# Mutating a nanobody against aspartate 1-decarboxylase

The starting design is a 115-residue nanobody (VHH) that sits against aspartate 1-decarboxylase using its framework, CDR2 and CDR3. All structures and binding outcomes here are predictions from modelled interfaces, not measurements.

Target sequence: MMRTLFKSKIHRATVTQADLHYVGSVTVDAALMEAADLLPGELVHIVDIDNGARLETYVIEGERGSGVIGINGAAAHLVHPGDLVILISYAQVDDAEARAFVPRVVHVDADNRIVALGSDASAPVPGSRTERSPQAVVAGG

Starting nanobody: QVQLQESGGGLVQAGGSLRLSCAASGSSLSSFPSTWYRQAPGKQREWVATMFTTGREAYASSVEGRFTLSRDNAKNTVYLQMNSLKPEDTAVYYCNLWNRRSDYWGQGTQVTVSS

This is the structural model for those sequences.
Amino acid sequence: MMRTLFKSKIHRATVTQADLHYVGSVTVDAALMEAADLLPGELVHIVDIDNGARLETYVIEGERGSGVIGINGAAAHLVHPGDLVILISYAQVDDAEARAFVPRVVHVDADNRIVALGSDASAPVPGSRTERSPQAVVAGG
Amino acid sequence: QVQLQESGGGLVQAGGSLRLSCAASGSSLSSFPSTWYRQAPGKQREWVATMFTTGREAYASSVEGRFTLSRDNAKNTVYLQMNSLKPEDTAVYYCNLWNRRSDYWGQGTQVTVSS
């Protein structure tokens, strides 16, 4: 049995541009693509934190180190420059391997520079006082 | 079983250099991304640099241009060359390997940069 599991996400990135007149896609800084294990043409889901929209599209490579998150095509009606988004990728994983599968989480700052890489899907933005983990409380050390 | 061992930390004056090593056993470093993190007292662990399987590298903006990754596949070891060190670089440095099944961490090596 194959399971669809969360593979990677770019958590709370800032949309830098949106253009209705480009072919539908999302342009992503190549450094973020590598950090999130994304290939050009790979399917991603986009969740807009500011308005709750969810859509799916494919990734195209943006200039490395630019911080670009460019919403192209019809998605620009839903997702606007300045919005916070989560870009989420999934993998098909065999059931036996799924039990130990470890995803990749990319945390970024307001300029979309990487500030943390990890594997905890429930981890809040580092330093945030308003975002909370939905998972079990870790006992104090 | 995958094990990671960091070494090369120590005390150095500002402007100095150190080279950290992360030796791996039980998995090949060339097959999966390897990452350096650091944690200063009272702060959260922060990402420093990642070597991808392609050999491409990514660096935190605070270290870019000063720190350089390299890998010796024969020794199954990744290195972090740290130049132009600043007191802000003082932290415990951790090596991490992500193999799509598990995150593996070393014990850490202390780097202290005096002013």
């Amino acid at each position: 049995m194959m399971r669809t599991l969360f593979k990677s996400k770019i958590h709370r990135a800032t949309v830098t541009q949106a253009d209705l007149h480009y072919v539908g896609s999302v342009t992503v800084d190549a450094a973020l693509m590598e950090a999130a294990d994304l290939l050009p043409g790979e399917l991603v889901h986009i969740v807009d934190i500011d308005n709750g929209a969810r859509l799916e599209t494919y990734v195209i490579e943006g200039e490395r180190g630019s911080g670009v998150i460019g919403i192209n095509g019809a998605a620009a009606h839903l997702v606007h420059p300045g919005d916070l988004v989560i870009l989420i990728s999934y993998a098909q994983v065999d059931d036996a391997e799924a039990r130990a599968f470890v995803p990749r989480v990319v945390h970024v700052d307001a300029d979309n520079r990487i500030v943390a890489l990890g594997s905890d899907a429930s981890a809040p933005v580092p330093g945030s006082r308003t975002e909370r983990s939905p998972q079990a409380v870790v006992a104090g050390g | 079983q995958v094990q990671l061992q960091e070494s090369g930390g120590g005390l150095v004056q500002a402007g100095g250099s150190l080279r950290l090593s992360c030796a791996a056993s039980g998995s090949s470093l060339s097959s999966f991304p390897s990452t350096w993190y650091r944690q200063a007292p009272g702060k959260q662990r922060e990402w420093v640099a990642t070597m991808f399987t392609t050999g491409r590298e990514a660096y935190a903006s605070s270290v870019e241009g000063r720190f350089t990754l390299s890998r010796d596949n024969a020794k199954n070891t990744v290195y972090l060359q740290m130049n132009s060190l600043k007191p802000e670089d003082t932290a415990v440095y951790y090596c991490n390997l992500w193999n799509r099944r598990s995150d593996y961490w070393g014990q850490g090596t202390q780097v202290t940069v005096s002013s």

Residues are numbered sequentially along each chain, not by an antibody scheme. Binder Trp47, in the framework, lies across the target's Ile114 to Leu117. Binder Tyr37 hydrogen-bonds to that leucine's backbone, and binder Thr50 rests against the same residue. In CDR2, Phe52 covers target Glu34 and Ala35, while CDR3 runs alongside target Val102 to Arg104.

## R100H/D103F

Binder Arg100 shares a backbone hydrogen bond with target Val102, and binder Asp103 hydrogen-bonds to target Ser119. Grafting R100H/D103F onto the starting design loosens its predicted grip. The mutant cannot be placed reliably, so the cause is unclear, and the starting design remains the incumbent.

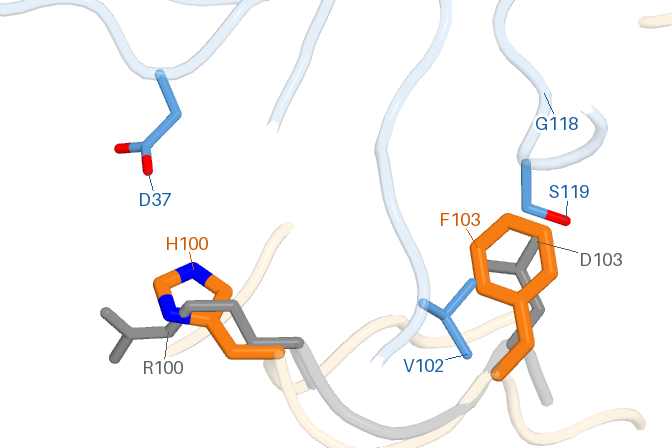
R100H/D103F near target Asp37, Val102 and Ser119, with old side chains in gray, new ones in orange and target residues in blue. Only one of the repeated predictions is pictured each time, with dashes for its possible hydrogen bonds; the text follows the consensus of the predictions, so the two can differ.

## P33N/S102T

Binder Pro33, in CDR1, has no stable target contact, and binder Ser102, in CDR3, grazes target Ala100 and Val102. The P33N/S102T mutant is predicted to bind worse and is dropped. Its placement is uncertain, leaving no contacts to explain the loss.

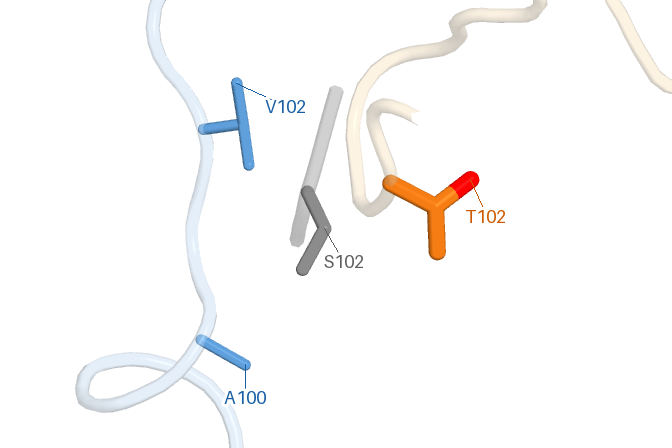
S102T beside target Ala100 and Val102.

## P33D

The same unengaged proline changes alone. Following P33D, the nanobody is predicted to bind far more strongly and becomes the incumbent. The pose shifts, and the new Asp33 forms a salt bridge with target Arg104. Pairing with this previously unmatched positive charge probably contributes, as may the repositioning.

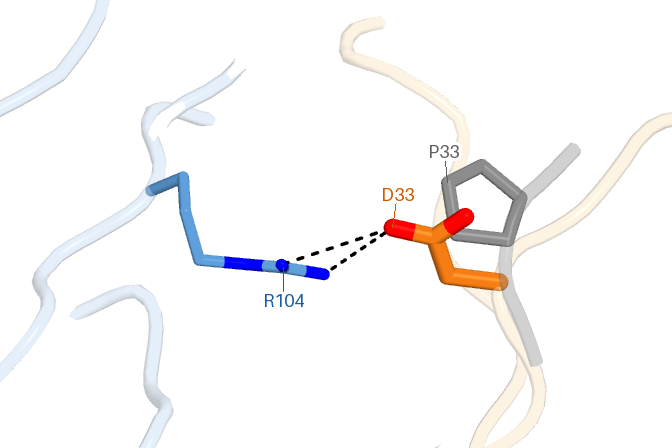
P33D beside target Arg104.

## S102V/D103K

Binder Ser102 skims target Val102, while binder Asp103 rests against that valine and hydrogen-bonds to target Ser119. In silico, the S102V/D103K mutant's affinity declines, and the incumbent stays. Both positions keep their contacts, but binder Trp98 loses touch with target Pro103, which may reflect a slightly displaced CDR3.

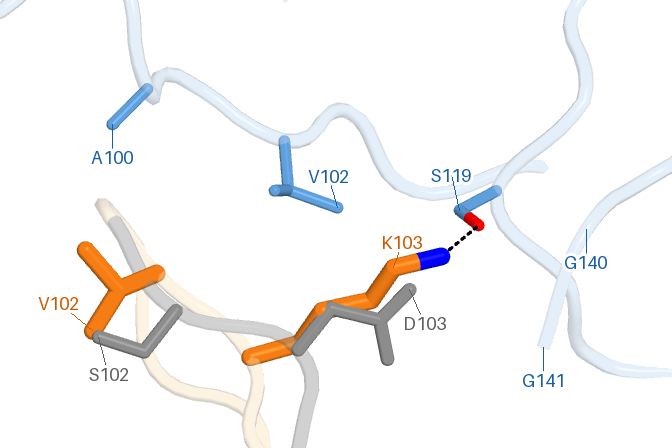
S102V/D103K near target Ala100, Val102 and Ser119.

## D33Y

Binder Asp33 holds the salt bridge to target Arg104. Grafting D33Y onto the incumbent leaves its predicted grip about the same, so the aspartate stays. The tyrosine instead hydrogen-bonds to the backbone of target Glu34. Apparently another polar contact can stand in for the charge pair.

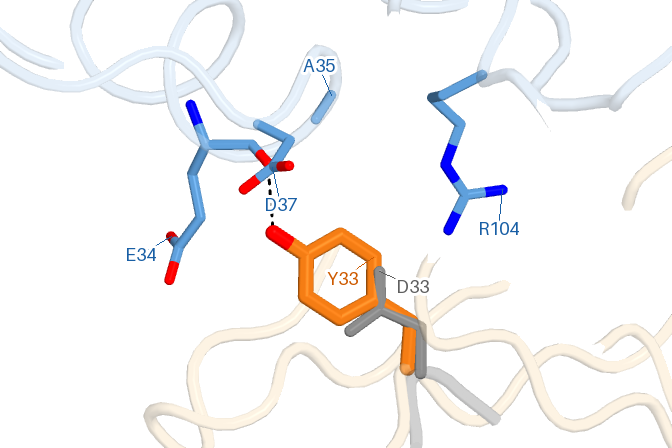
D33Y near target Glu34, Ala35 and Arg104.

## D33R/S102A

Binder Asp33 pairs with target Arg104, and binder Ser102 lightly contacts target Val102. The D33R/S102A mutant is predicted to bind far worse and is discarded. No dependable pose emerges. Repulsion between the new arginine and target Arg104 is plausible, although the alanine's share is unknown.

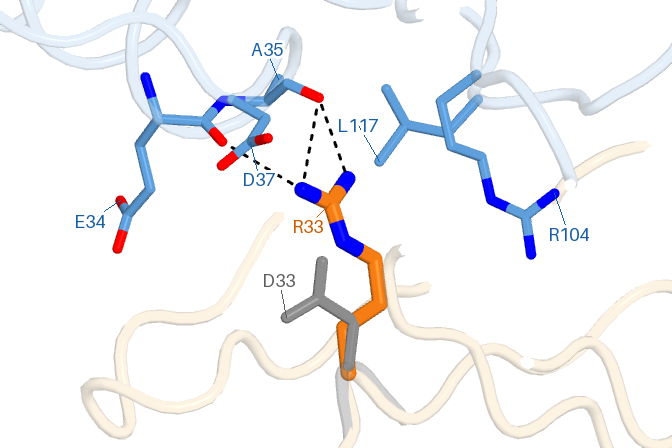
D33R near target Glu34, Asp37 and Arg104.

## R56M

Binder Arg56, in CDR2, lies against target Glu34 and Arg64, forming a salt bridge with the first but sharing the second's charge. Following R56M, predicted binding is about as strong as before, and the incumbent stands. Methionine settles against target Ala31 and Glu34. Losing an attraction and a repulsion together may roughly cancel out.

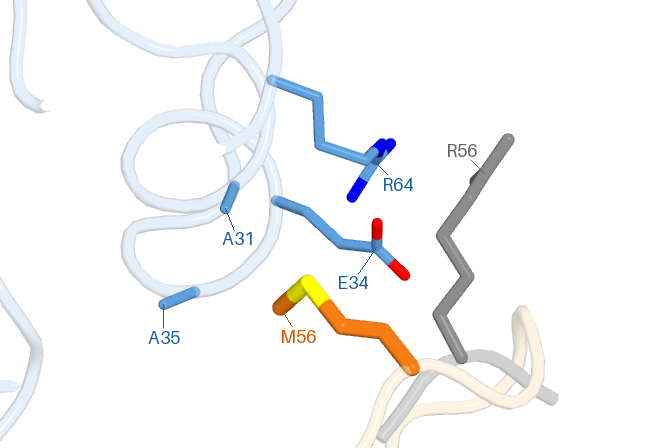
R56M near target Ala31, Glu34 and Arg64.

## A58P/R101D

Binder Ala58, in CDR2, brushes target Ile114, and binder Arg101, in CDR3, forms a salt bridge with target Glu97. In silico, the A58P/R101D mutant's affinity falls far below that of the incumbent, which stays. The binding geometry is unresolved. The aspartate could repel Glu97, the proline could distort the backbone, or both.

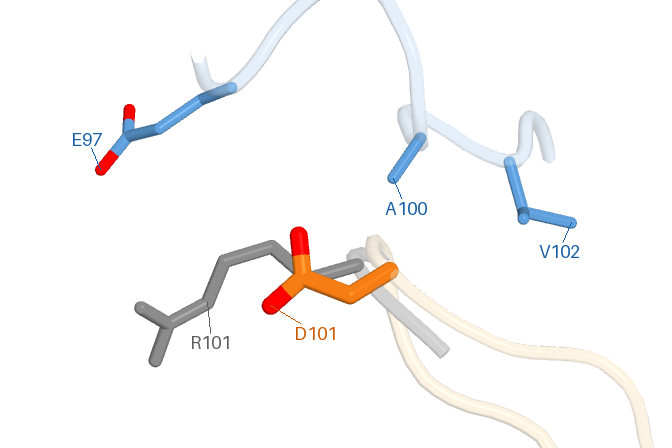
R101D near target Glu97, Ala100 and Val102.

## D33E/R56L

Binder Asp33 pairs with target Arg104, while binder Arg56 pairs with target Glu34 and lies against target Arg64. Grafting D33E/R56L onto the incumbent greatly loosens its predicted grip, and neither mutation is kept.

Glutamate preserves the Arg104 bridge, and leucine touches only Glu34. In CDR3, Arg100 gains contact with target Phe101, but Trp98 loses its hydrogen bond to the backbone of target Val102, and Asp103 loses its packing against that valine. Keeping the charge pair seems insufficient when the wider fit changes.

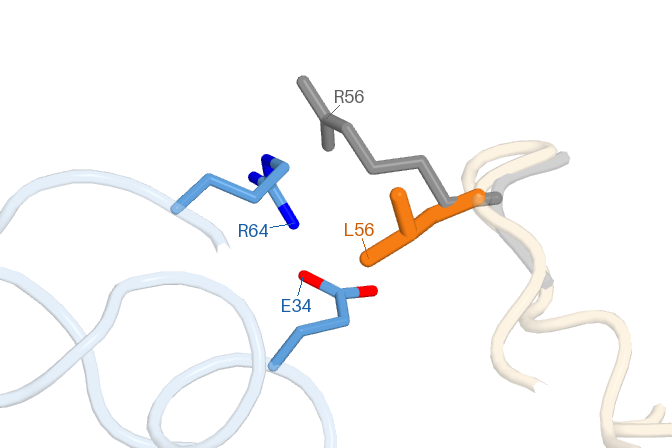
R56L between target Glu34 and Arg64.

## R101K

Binder Arg101 forms the salt bridge with target Glu97. The R101K mutant brings no predicted gain or loss and is not adopted. Lysine touches Glu97 without bridging to it, suggesting that this bridge contributes little.

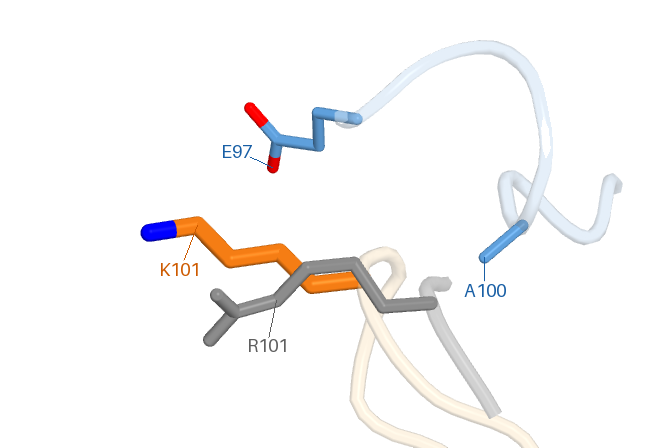
R101K near target Glu97 and Ala100.

## W98F/R101N

Binder Trp98 lies along target Val102, Pro103 and Arg104, hydrogen-bonding to the backbone of the first two, while binder Arg101 pairs with target Glu97. Following W98F/R101N, the nanobody is predicted to bind more strongly and becomes the incumbent.

The pose shifts. Phe98 rests against target Val102 and Arg104, and binder Arg100 loses its contact and salt bridge with target Asp37. Asn101 touches target Phe101 and Val102, hydrogen-bonds to the backbone of target Lys7 and Val102, and pairs its own backbone with that valine's. A short amide suits exposed backbone groups and may offset the lost bonds, but the two mutations are not separated here.

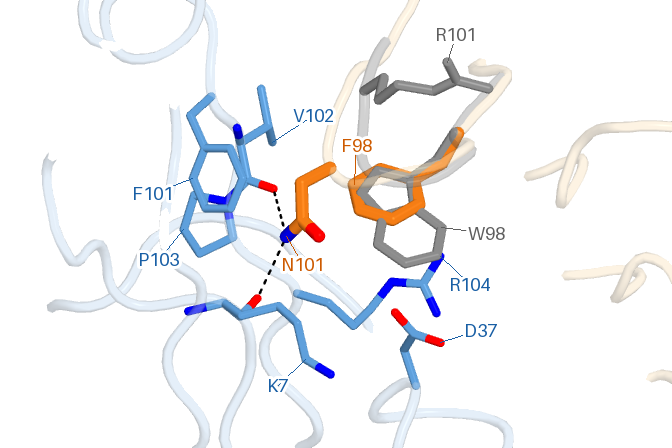
W98F/R101N near target Lys7, Phe101, Val102 and Arg104, with the old binder laid onto the new pose.

## F52V

Binder Phe52 covers target Glu34, Ala35 and Leu117. In silico, the F52V mutant's affinity drops sharply, so phenylalanine stays. The mutant has no well-defined placement. Valine is probably unable to span this patch between a helix and a strand as the broad ring does.

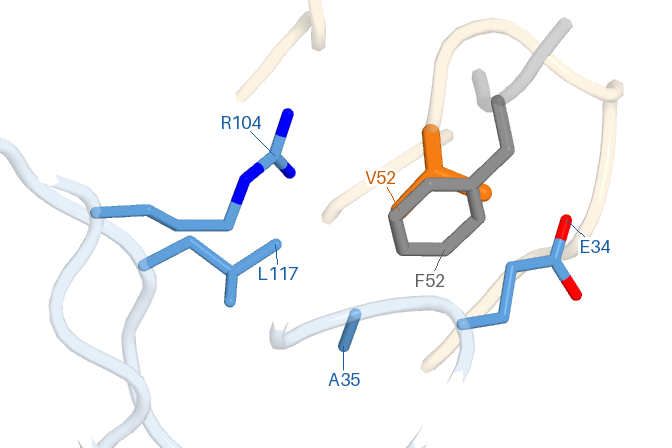
F52V near target Glu34, Ala35 and Leu117.

## F52I/R56P

Binder Phe52 covers that same patch, and binder Arg56 pairs with target Glu34 while lying against target Arg64. Grafting F52I/R56P onto the incumbent greatly weakens its predicted grip, and the pair is rejected. The model cannot seat the mutant with confidence. The result fits a need for the ring, though proline may also strain CDR2.

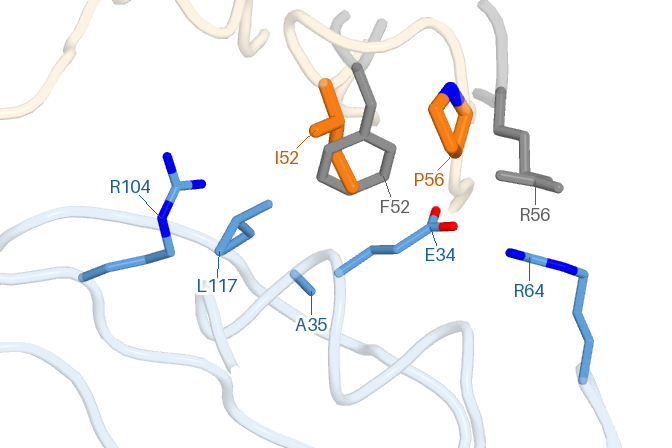
F52I/R56P near target Glu34, Ala35, Arg64 and Leu117.

## D33N/R56V

Binder Asp33 and Arg56 form salt bridges with target Arg104 and Glu34, respectively. The D33N/R56V mutant is predicted to bind far worse and is dropped. Its pose is uncertain. Each bridge has proved replaceable alone, so either their joint loss or these particular substitutes may be responsible.

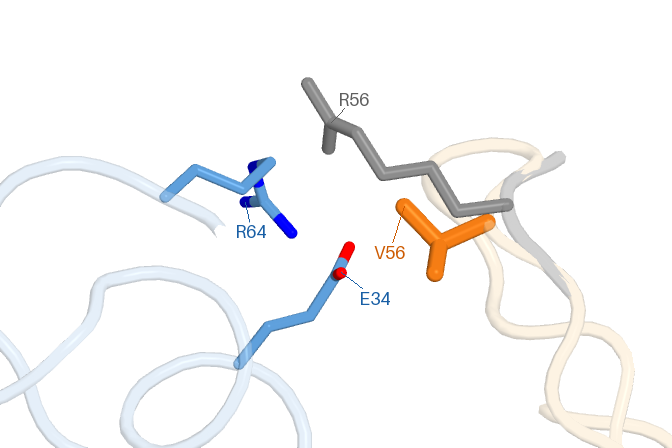
R56V near target Glu34 and Arg64, with the mutant laid onto the earlier design's pose.

## T54S/S102R

Binder Thr54, in CDR2, hydrogen-bonds to target Glu34, and binder Ser102 now has no persistent contact. Following T54S/S102R, predicted binding is stronger, and both mutations enter the incumbent. Serine keeps the hydrogen bond, while the long arginine reaches target Ala100. That added contact may help, although neither mutation is tested alone.

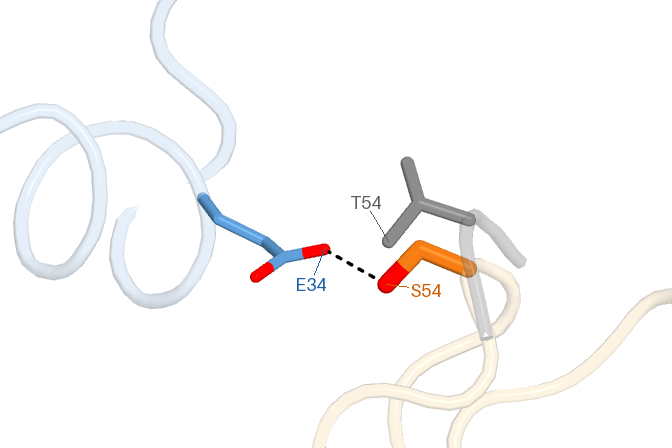
T54S beside target Glu34.

## R56N/N99R

Binder Arg56 now lies against the like-charged target Arg64 without its Glu34 bridge, and binder Asn99, in CDR3, has no lasting target contact. In silico, the R56N/N99R mutant's affinity improves, making it the incumbent. Asn56 hydrogen-bonds to Glu34 and still touches Arg64, so a neutral amide plausibly suits this spot between opposite charges. Arg99 remains unengaged, but an indirect contribution cannot be excluded.

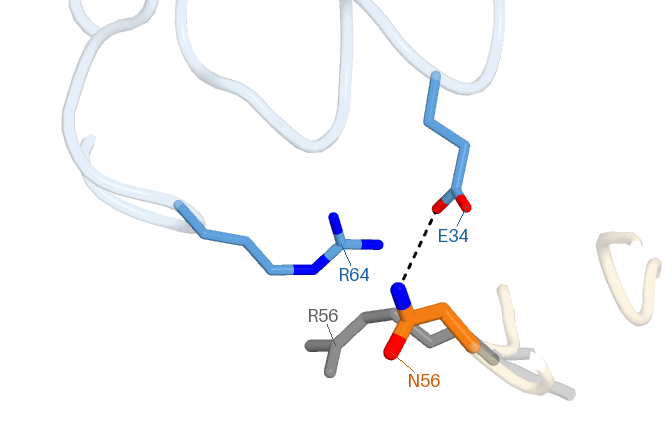
R56N between target Glu34 and Arg64.

## N101L

Binder Asn101 touches target Phe101 and hydrogen-bonds to the backbone of target Lys7 and Val102. Grafting N101L onto the incumbent loosens its predicted grip, so asparagine stays. Leucine contacts Lys7 and Phe101 and retains the backbone pairing with Val102, but it cannot make the side-chain hydrogen bonds. Their loss is the likely cause.

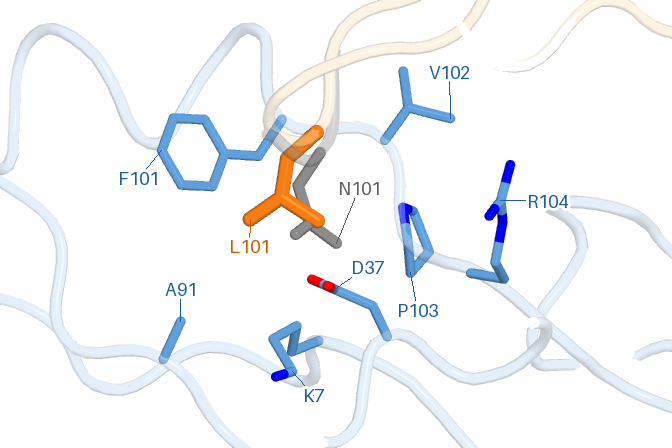
N101L near target Lys7, Phe101 and Val102.

## F98I

Binder Phe98 rests against target Arg104. The F98I mutant is predicted to bind about equally well, and the incumbent is retained. Isoleucine makes the same contact, suggesting that nonpolar bulk suffices here without a ring.

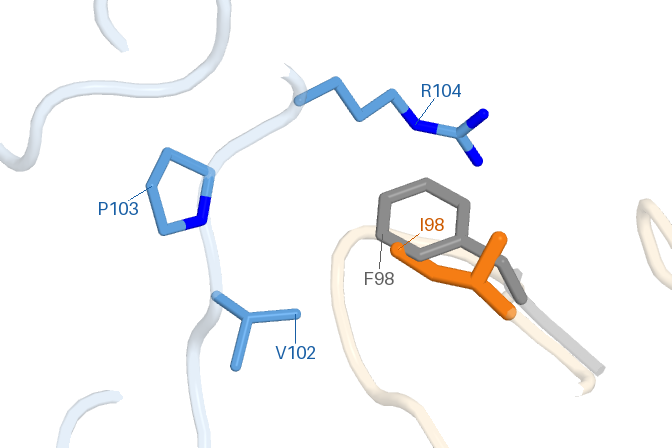
F98I near target Val102, Pro103 and Arg104.

## The final design

The best design carries P33D/T54S/R56N/W98F/N99R/R101N/S102R. It is predicted to bind far more strongly than the start, with a confidently modelled interface.

Final nanobody: QVQLQESGGGLVQAGGSLRLSCAASGSSLSSFDSTWYRQAPGKQREWVATMFTSGNEAYASSVEGRFTLSRDNAKNTVYLQMNSLKPEDTAVYYCNLFRRNRDYWGQGTQVTVSS

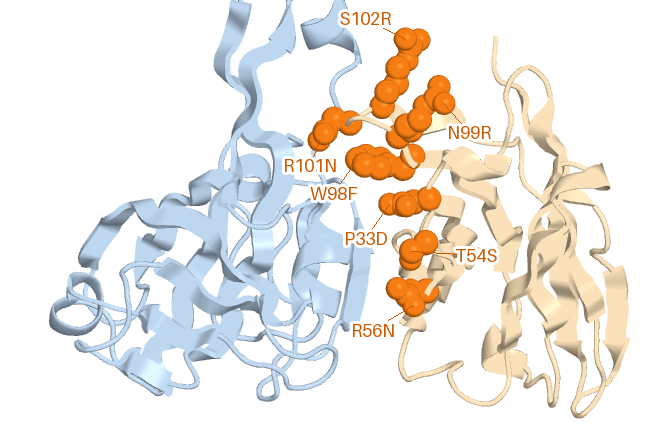
The final complex, with the target in pale blue, the binder in pale orange and side chains that differ from the start as orange spheres.

## What the target wants from a binder

The predictions favor an aromatic ring at binder position 52, covering target Glu34, Ala35 and Leu117. Binder Tyr37, Trp47 and Thr50 engage the target's Ile114 to Leu117 stretch in both the starting and final designs, though they are never varied.

Around this core, the predictions favor well-placed polar groups. Binder position 33 takes aspartate facing target Arg104, or tyrosine reaching the backbone of target Glu34. The best design also offers Glu34 hydrogen bonds from Ser54 and Asn56, without placing a positive charge from position 56 beside target Arg64.

In CDR3, asparagine at position 101 is favored for bonding to the backbone of target Lys7 and Val102. Position 98 accepts phenylalanine or isoleucine against target Arg104. Binder Arg102 and Asp103 contact target Ala100 and Val102, respectively, although their individual value is untested.

The predictions most clearly disfavor valine at binder position 52 and leucine at 101. Arginine at 33, aspartate at 101, proline at 56 or 58, and replacing Asp33 and Arg56 together also accompany large predicted losses, but only in double mutants where the blame cannot be assigned.